The target was the transcriptional regulator MraZ from Cereibacter sphaeroides, and the sequence used may be only one domain of it. Every effect described here was obtained by comparing how a structure prediction model scored the interfaces, so structures and outcomes alike are computed, not measured.

Target sequence: MAEAFRGEYNQKVDAKARVSIPAPFRRVIEAGDPKFSGGRSSFVLVYGGDRSYVECYTISEMERIEERIRSLPMGTPKRRYLERNMITLALNMELDEDGRIVLPPKGREKLGISPDELKGGTEATFAGTLNKFQIWKADIYAAELAAEEEVLLPPGADMLSLLEETGL

The starting design was an 84-residue helical minibinder.

Starting design: SALVEVVRREAGRVVRDGRVMRRIISLARRAGLTPEEFEELMRAVERRDREAIRRLARKAGDEDAFYELAIALRLALYEAARRQ

This is the structural model for those sequences.
Amino acid sequence: MAEAFRGEYNQKVDAKARVSIPAPFRRVIEAGDPKFSGGRSSFVLVYGGDRSYVECYTISEMERIEERIRSLPMGTPKRRYLERNMITLALNMELDEDGRIVLPPKGREKLGISPDELKGGTEATFAGTLNKFQIWKADIYAAELAAEEEVLLPPGADMLSLLEETGL
Amino acid sequence: SALVEVVRREAGRVVRDGRVMRRIISLARRAGLTPEEFEELMRAVERRDREAIRRLARKAGDEDAFYELAIALRLALYEAARRQ
């Protein structure tokens, strides 16, 4: 039974754009890679969409998504959109022997990591969302969380109070 | 439209990415904001005026789109300040 991607982890990104995949996430990636045989595991990094993070899927999960996309009528706008954003704007990633990847140029661009920030070293946040995980530039992730709290919650309010407001 | 012109003017001071701008325009339309309400929201987000933001949310035609818009604007201001 494969574990889900849970939790958030900050990882250093070095000047060569190398970053370690968190150990708990490596186990989920391995479990979701049908061709994994004790060597290097693989996953899919998706840089489509309009947000400042990439979404990463196990090989098995991406195969399930691809099956659903293939079931849509060819040449329709919905299918073209999904093909563009999930398949065209995606990369196959392979972990090295040390459990690291090199963040691809398209991934770095999506996260907003400038060449100068890369040279000085930066941090990425890995955020698990069950069947997938996201990679963010760490300060942008923190800013997103702070913006959500500032916008959604009155000062000092309990987060569950948002359930009370759905009736407004 | 008048709303789109105001959004491009106001958010364009801090947003450089065309995809982000298109998302902001879409959210403003879905939220049902008037041009004046967008200007008010921009000021409220700039000043971190939570009361004003929530007051505007109650008037929005789509509250979820409104909050997504407010969050996107706050983040855009953060990123713009980092470029300064």

In the predicted complex, the binder's helix 5 lay along the target's helical stretch from Asp139 to Leu152. Tyr67, Ala70, Ile71, Arg74, Leu75, Tyr78 and Glu79 all packed there, mostly against alanine, valine and isoleucine, while Arg82 formed a salt bridge with target Asp139. At one end, binder Arg48 paired with target Glu150, Arg50 hydrogen-bonded to the backbone of target Glu150 and Leu153, and Arg54 reached the backbone of Leu152 and the acid of Glu165. On helix 2, Arg23 formed a salt bridge with target Asp50 but lay near the like charge of Arg51, and Arg19 lay near target Lys110. Each candidate below was built on the best design so far, called the parent.

The first candidate carried the substitution arginine 54 to tryptophan, on helix 4. The calculation was indifferent to it, and the parent was kept. The arginine's salt bridge with target Glu165 was lost, but the tryptophan packed on Leu153, Pro154 and Pro155 and hydrogen-bonded to the backbone of Val151. Broad aromatic packing on prolines probably made up for the lost charge pairing.

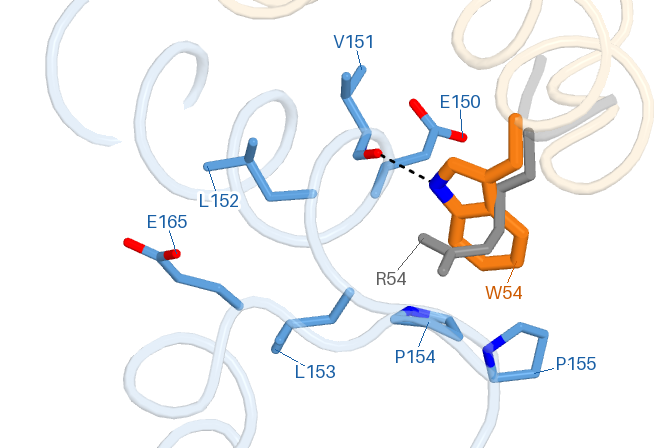
Arginine 54 (gray) to tryptophan (orange), with target residues Glu150 to Pro155 and Glu165 in blue. Throughout, dashed lines are the polar contacts of just the one model drawn; the text counts only contacts that most of the models share.

The next candidate changed isoleucine 71 to glycine, in the middle of helix 5. This was strongly disfavored by the calculation, and the parent stood. The isoleucine had packed on target Ala147, Glu148 and Val151; the model placed nothing there with confidence afterwards. Glycine has no side chain to fill that space, and it also tends to loosen helices, which likely explains the loss.

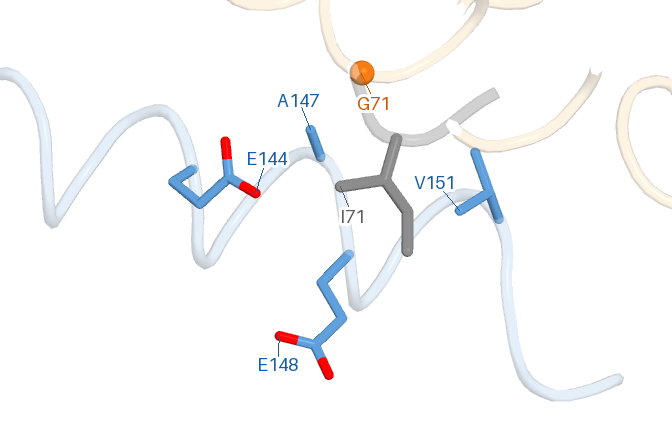
Isoleucine 71 to glycine, near target residues Glu144, Ala147, Glu148 and Val151.

Two substitutions on helix 5 came together in the following candidate: alanine 70 to methionine and arginine 74 to valine. The predicted effect was strongly negative, and the parent was retained. Ala70 had packed on target Val151, and Arg74 on Ala147 and Glu150; neither replacement was confidently placed. The larger methionine may have crowded a tight spot, but the pair cannot be separated here.

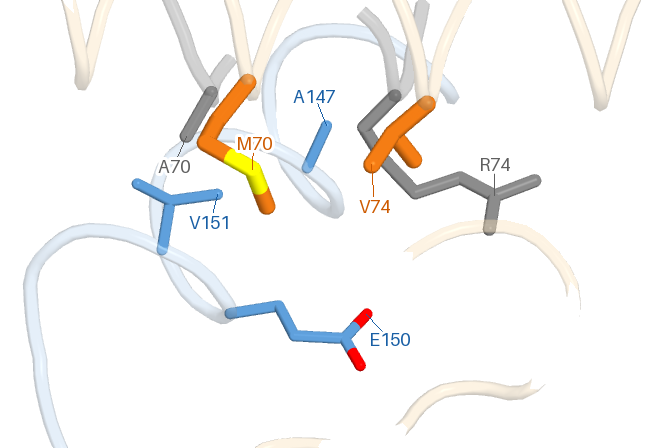
Alanine 70 to methionine and arginine 74 to valine, near target residues Ala147, Glu150 and Val151.

Another pair followed, arginine 48 to lysine in the loop before helix 4 and leucine 75 to asparagine on helix 5. By the model, this candidate was far less likely to bind, so the parent did not change. Arg48 had paired with target Glu150 and Leu75 had packed on Ala143, and both contacts lost their confident placement. Lysine keeps the positive charge, whereas asparagine puts a polar group against an alanine; that may be the costlier change, though the candidate does not prove it.

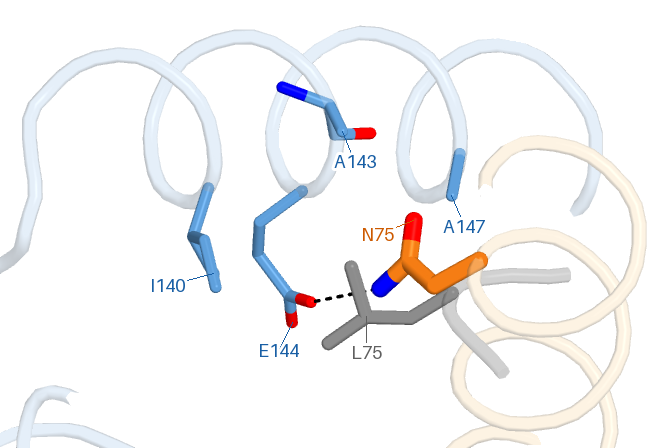
Leucine 75 to asparagine, near target residues Ile140, Ala143, Glu144 and Ala147.

Glutamate 79 to methionine was the substitution in the next candidate, toward the end of helix 5. Predicted binding was stronger, and this design became the parent. Both side chains packed on target Ile140, so the contact itself did not change. Its character did: a nonpolar methionine presumably suits isoleucine better than a charged glutamate.

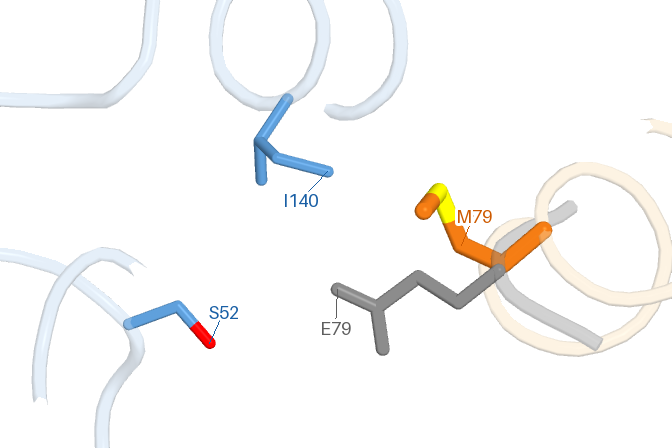
Glutamate 79 to methionine, with target residues Ser52 and Ile140.

On the same helix, leucine 75 was then replaced by valine. The substitution was favored by the calculation and was carried forward. Leucine had packed on target Ala143, and the smaller valine packed on both Ala143 and Glu144. A compact nonpolar side chain seems to fit well beside the small alanine.

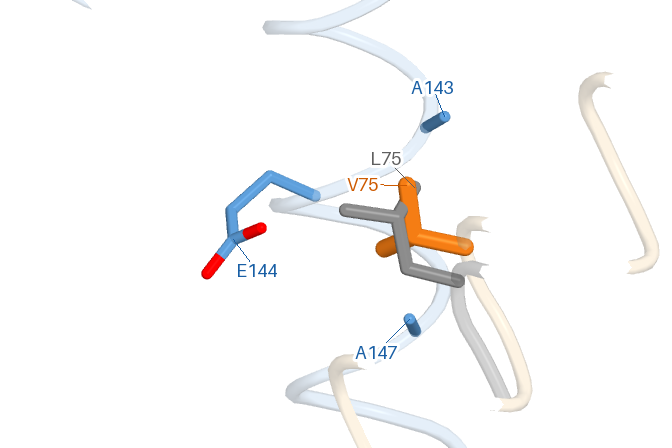
Leucine 75 to valine, near target residues Ala143, Glu144 and Ala147.

The next candidate replaced arginine 50, on helix 4, with isoleucine. Its predicted binding was about equal to the parent's, which was kept. The hydrogen bonds to the backbone of target Glu150 and Leu153 disappeared, and so did the packing of Arg48 and Arg74 on Glu150. In exchange, the isoleucine packed on Val151, Leu153 and Pro154, a nonpolar gain that may have offset the polar loss.

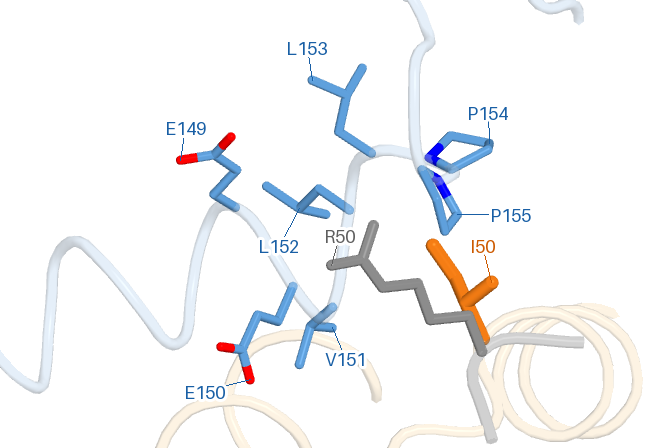
Arginine 50 to isoleucine, with target residues Glu149 to Pro155.

Aspartate 64 to valine and valine 75 to arginine, both on helix 5, were then combined. The calculation strongly disfavored the pair, and the parent stayed in place. Residue 64 had no steady target contact before or after. Arg75 gained a salt bridge with target Glu144 and a hydrogen bond to Ser52, and also packed on Ile140, so the contacts alone do not explain the drop. Placing a large charge among nonpolar neighbors may have cost more than the new pairing returned.

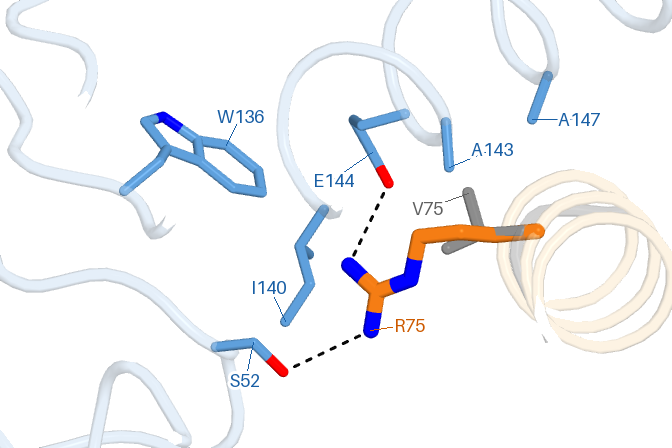
Valine 75 to arginine, near target residues Ser52, Trp136, Ile140, Ala143, Glu144 and Ala147.

Arginine 82 to tryptophan, near the end of helix 5, made up the following candidate. The predicted effect was positive, and the design became the new parent. In the previous parent, Arg82 had only grazed target Asp139; the tryptophan packed on Asp139, Ala142 and Ala143. Its large aromatic surface probably covered the alanines better than the arginine could.

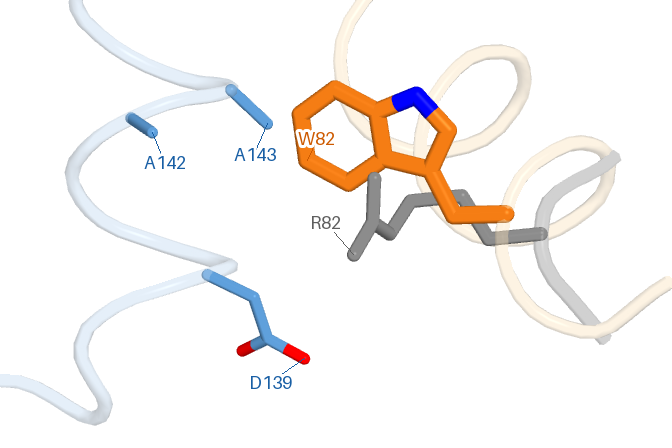
Arginine 82 to tryptophan, with target residues Asp139, Ala142 and Ala143.

Next came arginine 48 to isoleucine together with alanine 70 to phenylalanine. By the model, the candidate was much less likely to bind, and it was not carried forward. Residue 48 gave up its salt bridge with target Glu150 for plain packing on it. Phe70 packed on Glu150 and Val151, but Tyr67 and Ile71 lost contacts with Leu152 and Val151. The bulky ring may have pushed its neighbors aside, although the lost charge pair could also have contributed.

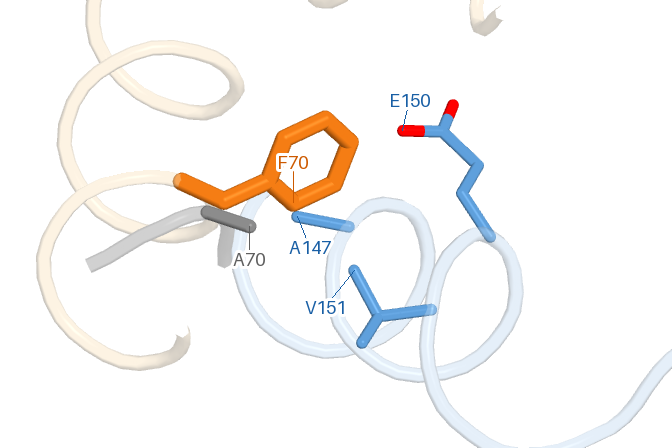
Alanine 70 to phenylalanine, near target residues Ala147, Glu150 and Val151.

Arginine 50 to valine was paired with isoleucine 71 to tyrosine in the candidate after that. Predicted binding was far weaker, leaving the parent unchanged. Arg50 had held the backbone of target Glu150 and Leu153, and Ile71 had packed on Glu148, Val151 and Leu152; neither new side chain was placed with confidence. Tyrosine is larger and more polar than isoleucine and may not have fitted, but the two effects were not separated.

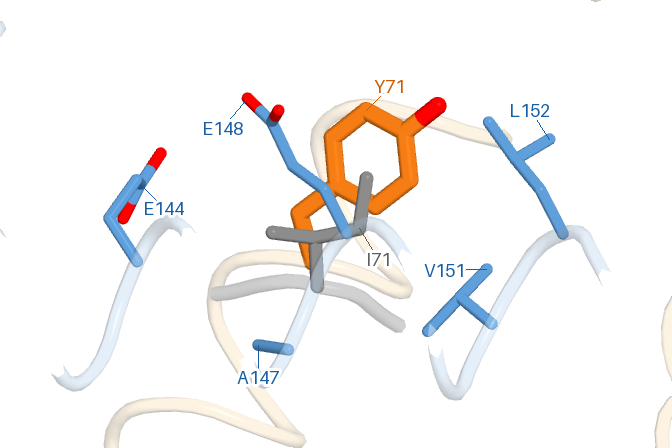
Isoleucine 71 to tyrosine, near target residues Glu144, Ala147, Glu148, Val151 and Leu152.

Arginine 50 to valine appeared again, this time with glutamate 51 to arginine on the same helix. The calculation found no real difference, and the parent remained. Val50 kept its packing on target Leu153 and Pro154 without the backbone hydrogen bonds, while residue 51 had no steady target contact in either form. Valine at position 50 was thus tolerated in this pairing, which shifts suspicion for the previous result toward tyrosine 71.

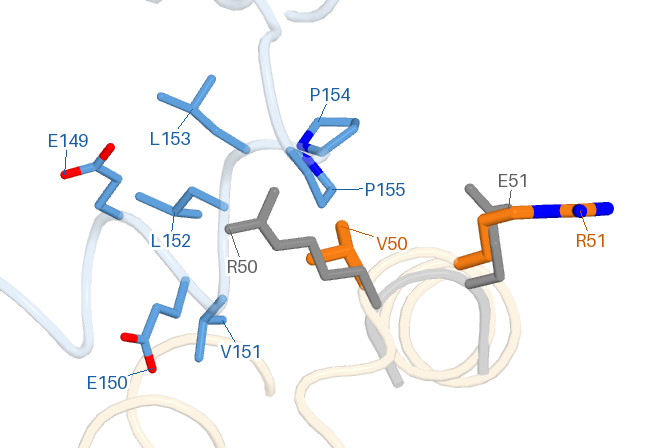
Arginine 50 to valine and glutamate 51 to arginine, with target residues Glu149 to Pro155.

Valine 75 to arginine was then tried alone. It was strongly disfavored by the calculation, and the parent was kept. The arginine again formed the salt bridge with target Glu144 and the hydrogen bond to Ser52, while Trp82 lost its packing on Asp139. This substitution was therefore enough by itself for a large predicted loss, consistent with a charge poorly suited to nonpolar surroundings.

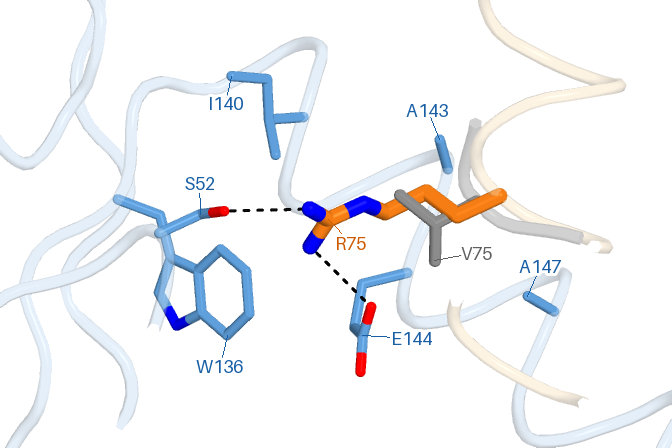
Valine 75 to arginine alone, near target residues Ser52, Trp136, Ile140, Ala143, Glu144 and Ala147.

The next candidate changed alanine 70 to proline. It was less likely to bind, by the model, and the parent held. Both residues packed on target Val151, so the contact gives no reason. Proline fits poorly inside a helix, however, and strain in helix 5 is a plausible cause.

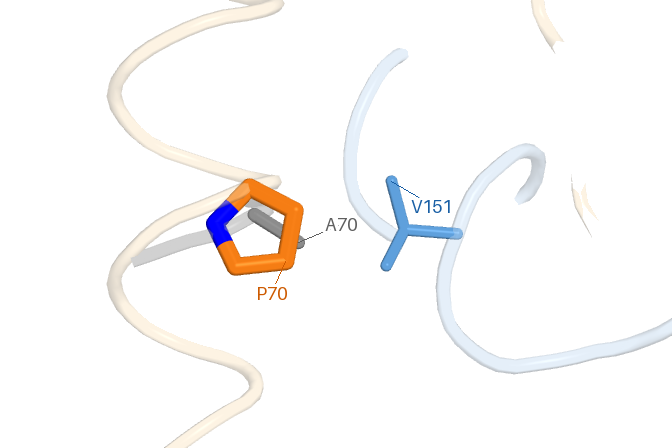
Alanine 70 to proline, with target residue Val151.

Tyrosine 67 to histidine, one of the earlier positions on helix 5, came next. The predicted effect was negative, and the parent was retained. Histidine still packed on target Val151 and Leu152, but it is smaller and more polar than tyrosine, which may suit these nonpolar residues less. Nearby, Tyr78 also lost its hydrogen bond to Glu150.

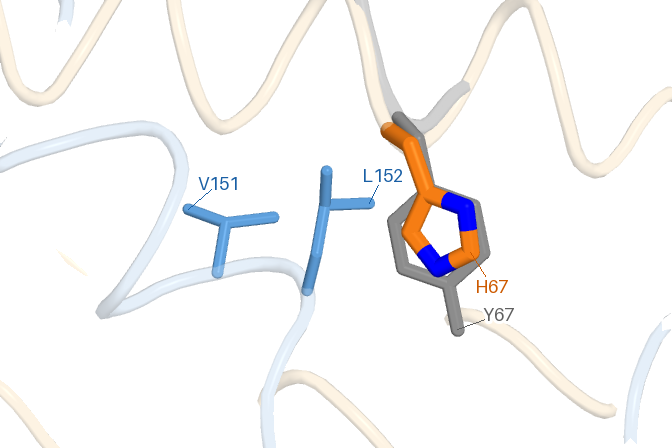
Tyrosine 67 to histidine, with target residues Val151 and Leu152.

Glutamate 68 to aspartate and arginine 74 to leucine, again on helix 5, formed the following candidate. The pair was favored by the calculation and became the parent. Residue 68 had barely met target Arg51 and then lost touch with it, while Leu74 packed on Ala147 and Glu150 where Arg74 had reached only Ala147. Nonpolar packing on the alanine may have helped, even though Arg48 and Tyr78 lost polar contacts with Glu150; the shares of the two substitutions remain unknown.

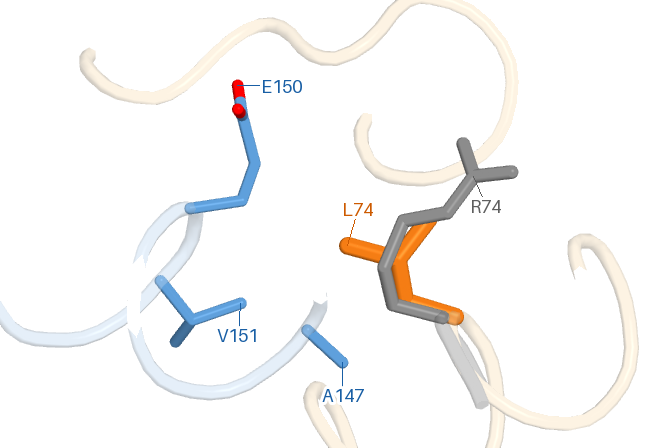
Arginine 74 to leucine, near target residues Ala147, Glu150 and Val151.

Glutamate 39 to arginine, on helix 3, was the only substitution in the next candidate. Predicted binding was essentially unchanged, and the parent stood. Neither side chain had a steady target contact, so reversing the charge there had little to act on.

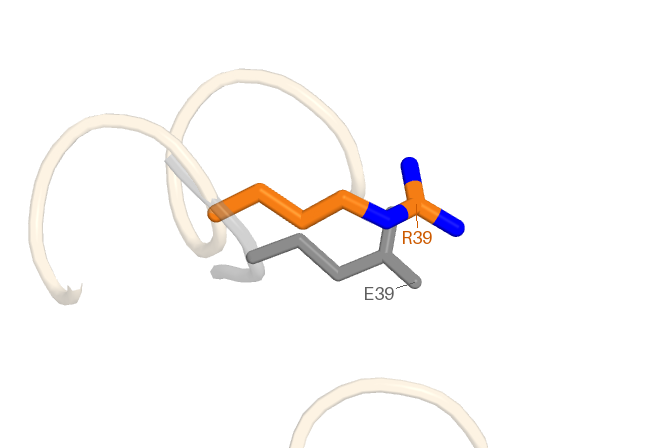
Glutamate 39 to arginine, with no target residue close enough to be drawn.

The last candidate joined arginine 19 to lysine and arginine 23 to tryptophan, both on helix 2. The predicted effect was strongly negative, and the parent was not replaced. Lys19 hydrogen-bonded to the backbone of target Lys110, and Trp23 still packed on Asp50 and Arg51, but the salt bridge between Arg23 and Asp50 was gone. Losing that charge pair is a likely reason, though the substitutions were not tested apart.

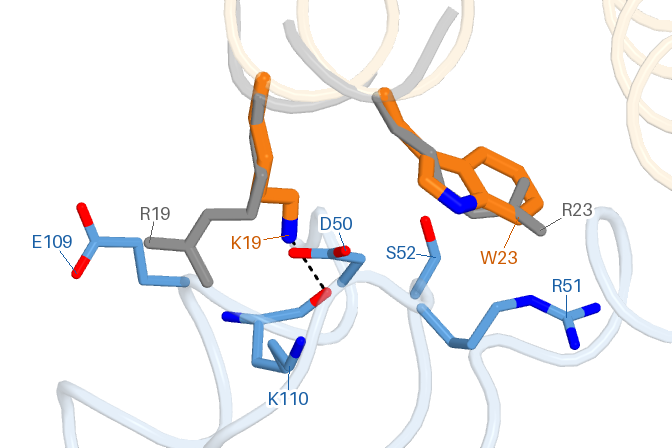
Arginine 19 to lysine and arginine 23 to tryptophan, near target residues Asp50, Arg51, Ser52, Glu109 and Lys110.

The best design was therefore the parent that entered this last comparison. It carried glutamate 68 to aspartate, arginine 74 to leucine, leucine 75 to valine, glutamate 79 to methionine and arginine 82 to tryptophan, and its predicted binding was far stronger than that of the starting design.

Final design: SALVEVVRREAGRVVRDGRVMRRIISLARRAGLTPEEFEELMRAVERRDREAIRRLARKAGDEDAFYDLAIALLVALYMAAWRQ

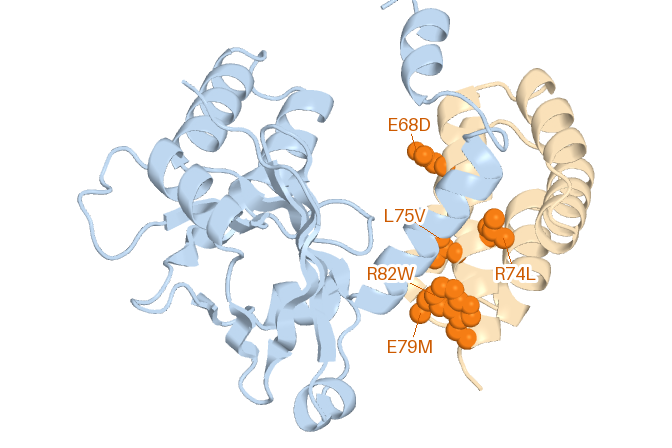
The whole final complex, with the target in pale blue, the binder in pale orange and the side chains that differ from the start as orange spheres.

Taken together, the predictions favored a binder whose helix 5 offers a mostly nonpolar face to the target's helix from Asp139 to Leu152. Position 71 called for isoleucine: glycine was strongly disfavored, and tyrosine probably was too. Position 75 favored a compact nonpolar residue, valine over leucine, and rejected arginine despite its salt bridge. Methionine at 79 and tryptophan at 82 suited the region around Ile140 and the alanines, and leucine at 74 probably did as well, although it was tested only alongside another substitution. Tyrosine was preferred to histidine at 67. At 70 the small alanine was best kept; proline was disfavored, and larger side chains appeared only in pairs that failed in the calculation.

Outside that helix, the predictions gave reason to keep arginine 23 opposite target Asp50 and arginine 48 near Glu150, though neither was tested alone. Position 50 was more forgiving, since arginine and isoleucine scored alike and valine was tolerated in one pairing; position 54 likewise accepted arginine or tryptophan. What the predictions advised against was charge placed among the alanines, a helix breaker within helix 5, and the assumption that a new salt bridge must improve binding.